The starting design was a 79-residue minibinder of three helices, which lay against its target, a DinB family protein from Actinomycetes, mainly along the second helix. All structures were computed, and every gain or loss in binding was a prediction that no experiment checked.

Target sequence: MTITDSCTKAELLASMDEQRRRIESVASVVDEIADLPTGVGTWTVRDTLCHLAVYYPEHEVDEQMAKLRRLAAAGSTNRRLDFDIDAANAERLRAYEGVPVSEILDIVTRARRRIRAEVEALDDAFLALPVAGTAWGDVVPVGRVVAESTCTHDEGHLDEIVRAVRAHDAALGAILS

Starting binder sequence: SLEEIVKSLIKSLKDIAKELEASKGKKSQPKTFHDKMIEVNYIEKLEAGEKILEDEKKDISPETAKALEDAINEVKKYE

Predicted starting complex, target first:
């Protein structure tokens, strides 16, 4: 999904529902695919799923929603931190070493259900509000911040998983599509 | 209480500094839009700490204020 302008609540929820369906499809075959390399660095399908679990966990949802409201009210800062996000993400995956992939998928599902409930509570007027600041380089609507933090992020990583599975087993990849 | 809120923030800032240290010296890559949300989260916690020291320092113990200042400075190494 390409989002260049504000996103309505209906569009956000529909996209989130599609990514949840895709996660369920992955879960149905995860034992067959978890160890496949994705071609993104050294990550396997399991690593990508772990990243989805770490990225926006259930326990951060309240704080993330409060932050969204502060950004809409006051904008983001021009300040920057010098770090490599890929290296930081790789370090965060260690929290799930040894955890069964079925449990990782449950964690993702619970978090995404909670996030969806919060998005359902927003309205289109709020989603249309501009967020100023340098984090994005330009002024962007709240709805785009929400989409890029949720459904668009999940979509990109699920695309990586589907691509890896398709390269391994075309029939299985077609089922996940 | 404010003291409890600040102690939680100190822990968060220390955790952030550990993540930033683990990533330093790595090849820099352009950040995507959604990767930038992680950076925004970290900067907001930093700014919350700075505002407490500016506005509410008298309302927390001197020990806690110093620990907050130290945690802030650890994160600021990467600014």
């Amino acid at each position: 999904m390409t989002i260049t302008d504000s996103c309505t609540k209906a569009e956000l929820l529909a996209s989130m529902d599609e990514q949840r369906r895709r996660i369920e499809s992955v879960a149905s075959v995860v034992d067959e695919i978890a160890d496949l390399p994705t071609g993104v660095g050294t990550w396997t399908v399991r690593d990508t799923l772990c990243h989805l679990a770490v990225y926006y966990p259930e326990h951060e949802v309240d704080e993330q929603m409060a932050k969204l409201r502060r950004l809409a009210a006051a904008g983001s800062t021009n300040r920057r931190l010098d770090f490599d996000i890929d290296a930081a993400n790789a370090e965060r995956l260690r929290a799930y070493e040894g955890v069964p992939v079925s449990e990782i998928l449950d964690i993702v599902t619970r978090a995404r259900r909670r996030i969806r409930a919060e998005v359902e509570a927003l309205d289109d007027a709020f989603l249309a509000l501009p967020v100023a600041g340098t984090a994005w380089g330009d002024v962007v609507p709240v709805g785009r911040v929400v989409a890029e933090s949720t459904c668009t992020h999940d979509e990109g990583h699920l695309d990586e998983i589907v691509r890896a599975v398709r390269a391994h087993d075309a029939a299985l990849g077609a089922i996940l599509s | 209480s404010l003291e409890e809120i600040v102690k939680s923030l100190i822990k968060s800032l220390k955790d952030i500094a550990k993540e930033l240290e683990a990533s330093k010296g790595k090849k820099s890559q352009p950040k995507t839009f959604h990767d930038k949300m992680i950076e925004v989260n970290y900067i907001e916690k930093l700014e919350a700490g700075e505002k407490i020291l500016e506005d509410e320092k008298k309302d927390i113990s001197p020990e806690t204020a110093k620990a907050l200042e130290d945690a802030i400075n650890e994160v600021k190494k990467y600014e």

Near the beginning of helix 2, binder F33, K36 and M37 gathered around target W136, while binder H34 met target H153. Much of the remaining helix followed the target loop from T77 to D84, where binder E39 paired with target R80, and binder E47, E50 and the terminal E79 with target R79. Helix 1 added contacts with target F83, D84 and R92. Each step made replacements in the current lead, the best binder up to that point.

## Step 1: M37F

M37F, in helix 2, left predicted binding essentially unchanged. The phenylalanine kept the methionine's contacts with target W136 and V145 and also reached Q64, K67 and S149. Binder E39 lost its salt bridge to target R80, however, which may have offset the gain. The starting design remained the current lead.

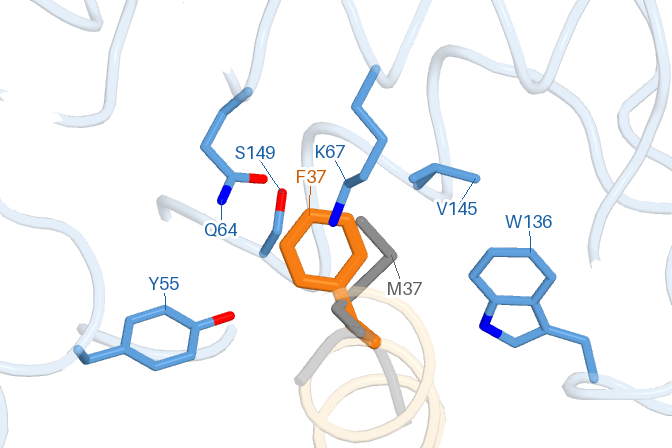
M37F near target Q64, K67, W136, V145 and S149, with the old side chain gray, the new one orange and target residues blue. Throughout, dashed lines are the polar contacts of just the one model drawn; the description keeps to bonds found in a majority of the models.

## Step 2: E79S

Replacing the binder's last residue, E79S, was expected to hurt and was not kept. The glutamate had formed a salt bridge with target R79, whereas the short, neutral serine only grazed the loop, suggesting that the charge pair mattered.

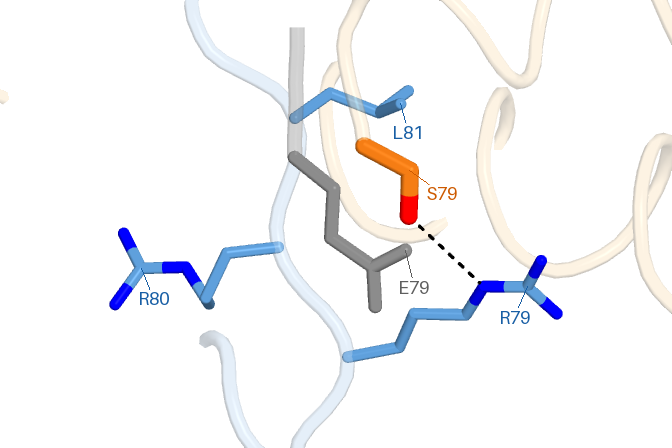
E79S beside target R79, R80 and L81.

## Step 3: L46F

L46F, in helix 2, performed on a par with the current lead in silico and was set aside. Both side chains rested against target R79, and new contacts from the binder's first loop to target R80 and F83 brought no evident benefit.

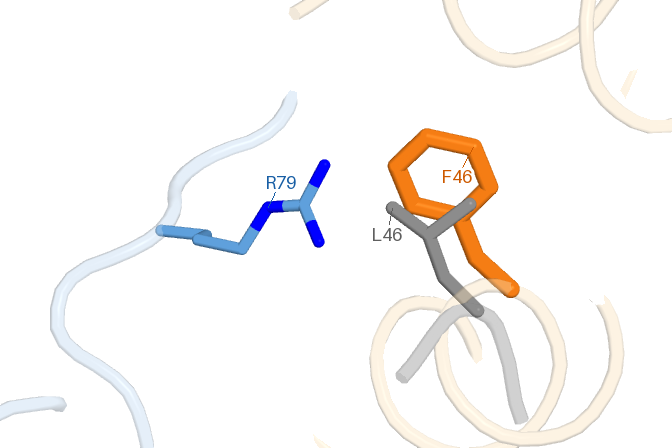
L46F next to target R79.

## Step 4: A22L/E39P/K76F

With one replacement in each helix, A22L/E39P/K76F was far less likely to bind, by the model, and was discarded. It could not be placed reliably on the target. Binder E39 had engaged target R80, F83 and the backbone of L81, and proline would remove its charge and could distort helix 2. That is a plausible cause, although the replacements were not separated.

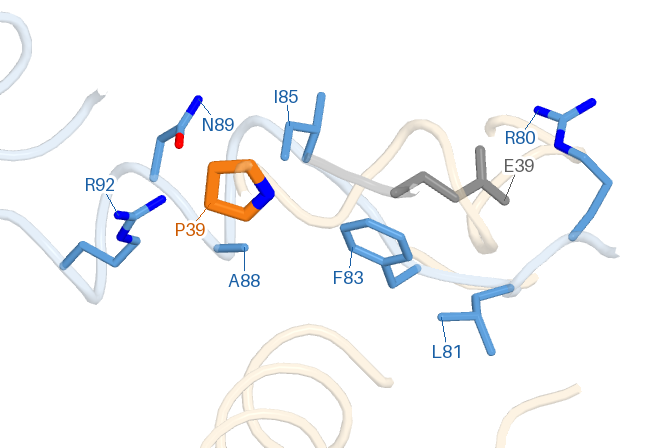
E39P laid onto the earlier pose, near target R80, L81, F83 and I85.

## Step 5: D35F

D35F underperformed by a wide margin in silico and was dropped. The aspartate, early in helix 2, had lain against target I85, but the variant had no dependable pose. A rigid, wholly nonpolar ring may have been hard to accommodate there.

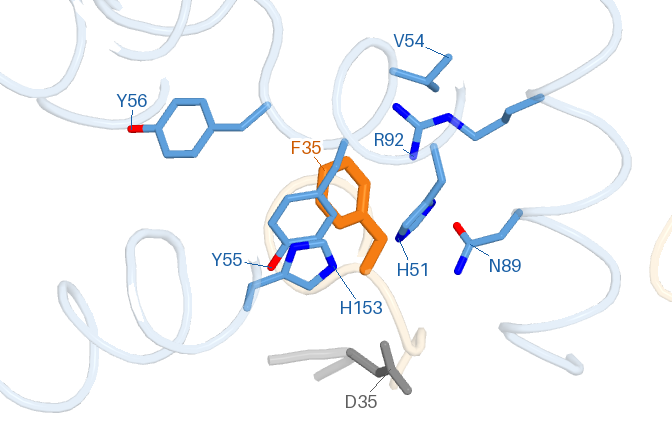
D35F superimposed on the earlier pose, among target H51, Y55, N89 and H153.

## Step 6: Y78Q

The helix 3 replacement Y78Q was expected neither to help nor to hurt, and was not retained. Tyrosine and glutamine made the same hydrogen bond to target D82. Because it joined backbone to backbone, the side chain probably mattered little.

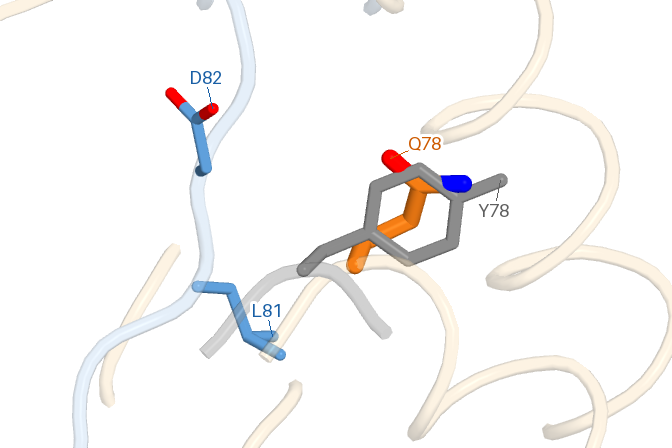
Y78Q alongside target L81 and D82.

## Step 7: K26S

K26S, in the binder's first loop, made no appreciable difference to modelled binding, so lysine stayed. Serine gave up most of the lysine's contact with target D84, which therefore appeared dispensable. Binder S23 still bonded to the backbone of that aspartate, now through its own backbone.

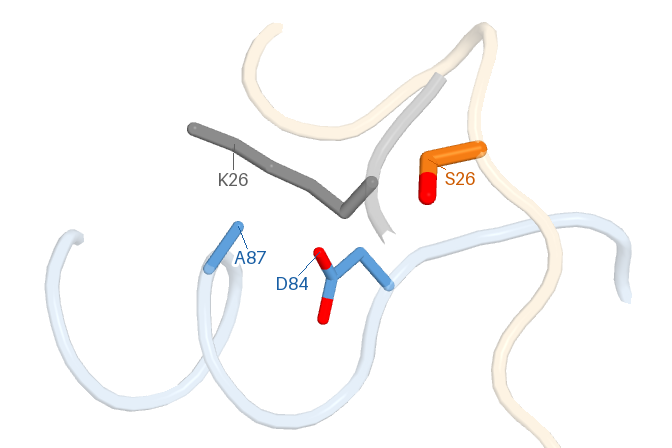
K26S near target D84 and A87.

## Step 8: E50R

By the model, E50R made the design less likely to bind, and it was rejected. This helix 2 glutamate had formed a salt bridge with target R79. Reversing the charge probably turned attraction into repulsion, though the variant's placement was too uncertain to show it.

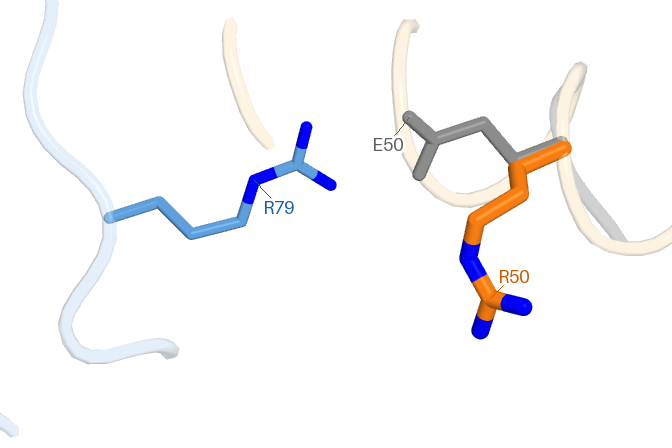
E50R overlaid on the earlier pose, beside target R79.

## Step 9: L46R

L46R was expected to hurt severely and went no further. No trustworthy complex emerged. Leucine and phenylalanine had both sat against target R79, so the likely difficulty was a positive charge beside that arginine, more than added size.

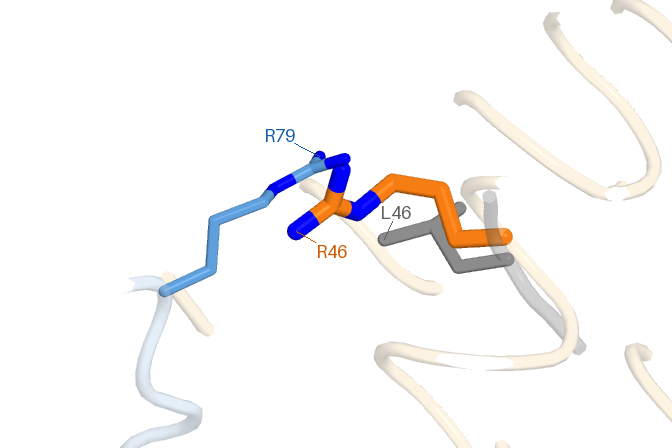
L46R laid onto the earlier pose, with target R79.

## Step 10: E19A

E19A, in helix 1, outperformed the starting design in silico and became the current lead. Alanine preserved the glutamate's contact with target R92 and added A88, perhaps because a small side chain let the helices fit together more closely. Elsewhere, binder K45 gained a salt bridge to target E60 while binder E39 lost its bridge to target R80, so the benefit may not have been purely local.

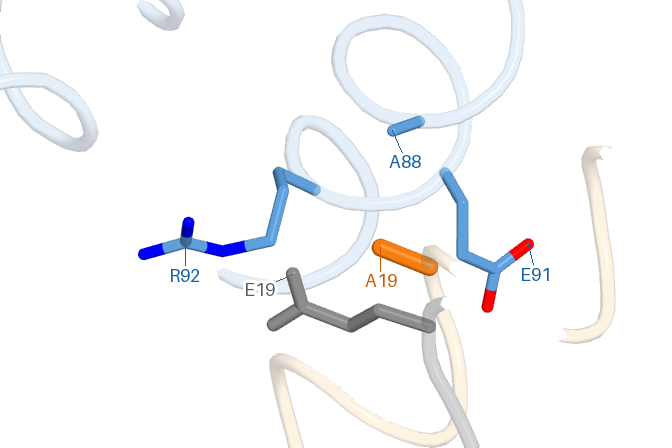
E19A facing target A88, E91 and R92.

## Step 11: M37F

Made again, now alongside E19A, M37F was expected to help and was carried forward. In this background the methionine contacted only target W136, whereas the ring also reached Y55, K67 and S149 and presumably filled the space better. Given the neutral result in step 1, its value seemed to depend on the surrounding interface.

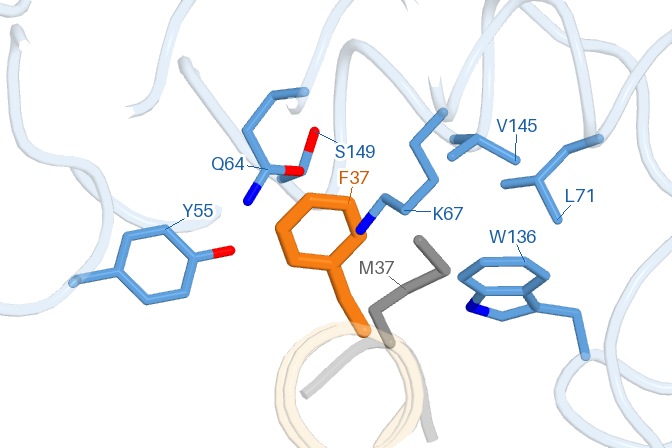
M37F among target Y55, K67, W136 and S149.

## Step 12: L20Q/A22D/S28Q

L20Q/A22D/S28Q, spanning helix 1 and the following loop, fell far behind the current lead in silico. Binder Q20 stayed against target F83 and added a hydrogen bond to the backbone of target D84. However, binder D22 put a negative charge beside target E91, where alanine had rested, and binder Q28 lost the serine's hydrogen bond to target D82. Either could have contributed, but neither was tested alone.

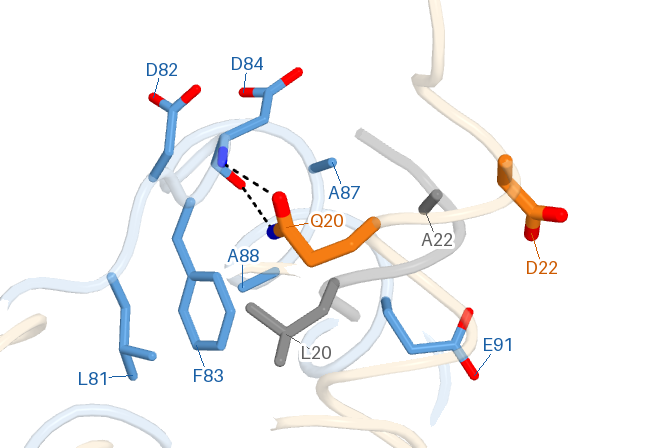
L20Q and A22D with target D82, F83, D84 and E91.

## Step 13: K45H

With K45H, in helix 2, the design was about as likely to bind as before, by the model, and lysine was kept. Salt bridges to target E60 and E63 gave way to a hydrogen bond with E63. New contacts from binder I5 and S8 to the same target helix may have compensated.

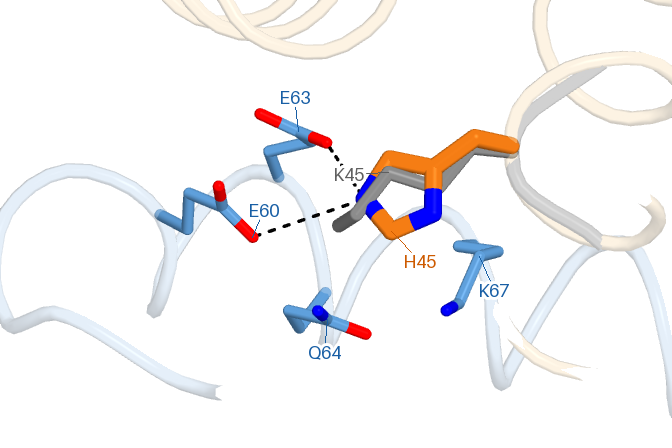
K45H near target E60 and E63, with the old binder laid onto the new pose.

## Step 14: H34D

H34D greatly underperformed in silico and was not adopted. The aspartate, early in helix 2, maintained the histidine's contact with target H153 and added hydrogen bonds to H153 and H157. These contacts did not explain the loss.

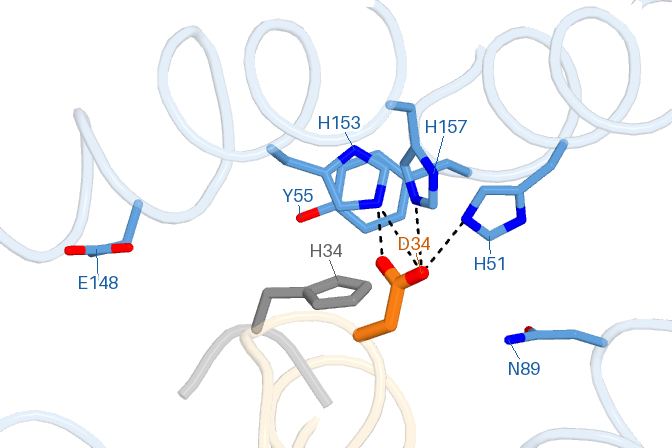
H34D beside target E148, H153 and H157.

## Step 15: K31E/F33E/I38V

K31E/F33E/I38V left the design much less likely to bind, by the model, and the current lead stood. The variant's position on the target was unresolved. Previously, binder K31 had bonded to the backbone of target L81, binder F33 had covered a patch including target W136, V140 and V145, and binder I38 had met target Y55 and I85. Losing nonpolar surface while adding negative charge was probably costly, but no single replacement could be blamed.

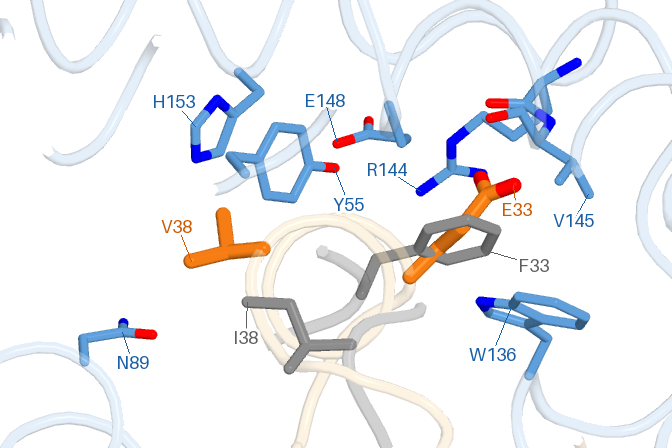
F33E and I38V overlaid on the earlier pose, near target Y55, W136, V145 and E148.

## Step 16: D35R/Y42W/L46F

The helix 2 combination D35R/Y42W/L46F was more likely to bind, by the model, and became the current lead. Binder R35 kept the contact with target I85, lay against F83 and formed hydrogen bonds to the backbone of L81 and F83, despite the like charge of target R80 nearby. Unlike the phenylalanine of step 5, arginine offered a flexible chain with a polar tip.

Binder W42 added target A88 to the tyrosine's contacts with L81 and F83, and binder F46 settled against target R79, which the leucine by then scarcely reached. The pose also shifted, bringing binder I5 and S8 onto the target and drawing binder F33 away from target W136 and E148. The gain could be assigned only to the combination.

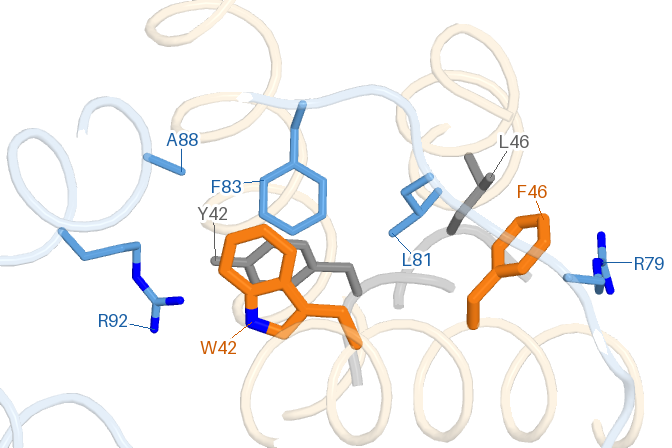
Y42W and L46F with target R79, L81, F83 and A88.

## Step 17: S12Q/D15V/K45R

S12Q/D15V/K45R was expected to hurt greatly and was discarded. In helix 1, binder Q12 kept the serine's hydrogen bond to target E60 but lost that to E63, while binder V15 gained contact with target A88, E91 and R92. Binder R45 preserved the lysine's salt bridges but approached the positive target R92. The pose moved, and binder A19 parted from target E91 and R92. Repulsion and displacement may both have contributed.

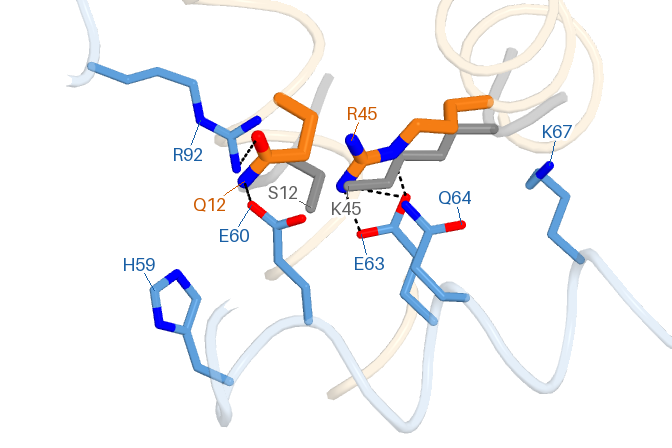
K45R and S12Q near target E60, E63 and R92.

## Step 18: R35H

R35H underperformed the current lead in silico, so arginine remained. Histidine still touched target F83 and I85 but lacked the hydrogen bonds to the loop backbone, and a shift in pose cost binder I5 and S8 contacts with target D62, E63 and A66. Arginine's reach apparently outweighed its proximity to target R80.

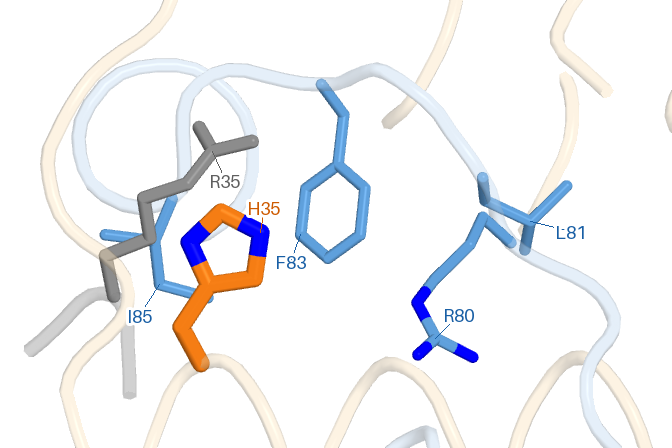
R35H beside target R80, L81, F83 and I85.

## The resulting design

The best design overall came from step 16 and carried E19A/D35R/M37F/Y42W/L46F. It far outperformed the starting design in silico, and its interface was predicted with confidence.

Final binder sequence: SLEEIVKSLIKSLKDIAKALEASKGKKSQPKTFHRKFIEVNWIEKFEAGEKILEDEKKDISPETAKALEDAINEVKKYE

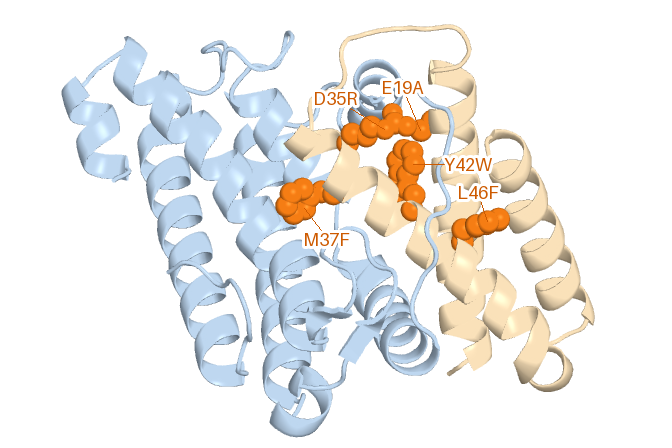
The whole final complex, with the target pale blue, the binder pale orange and side chains that differ from the start as orange spheres.

The predictions favored a binder whose second helix followed the target loop around R79 to F83 and matched its chemistry. Target R79 was best met by glutamates at binder positions 50 and 79 and by leucine or phenylalanine at 46. The loop backbone accepted hydrogen bonds from binder R35 and E39, while target L81 and F83 supported an aromatic residue at binder position 42. Beyond the loop, the favored binder combined a small alanine at 19 with phenylalanine at 37, against target W136. It also retained histidine at 34, isoleucine at 38, and serine at 12 and lysine at 45 as polar partners for target E60 and E63.

The predictions disfavored positive charge at binder positions 46 and 50, loss of the acid at 79, aspartate at 34, and phenylalanine or histidine at 35. On the less direct evidence of combined replacements, they also argued against proline within helix 2, acidic residues at binder positions 22 and 33, and larger side chains at 12 and 45.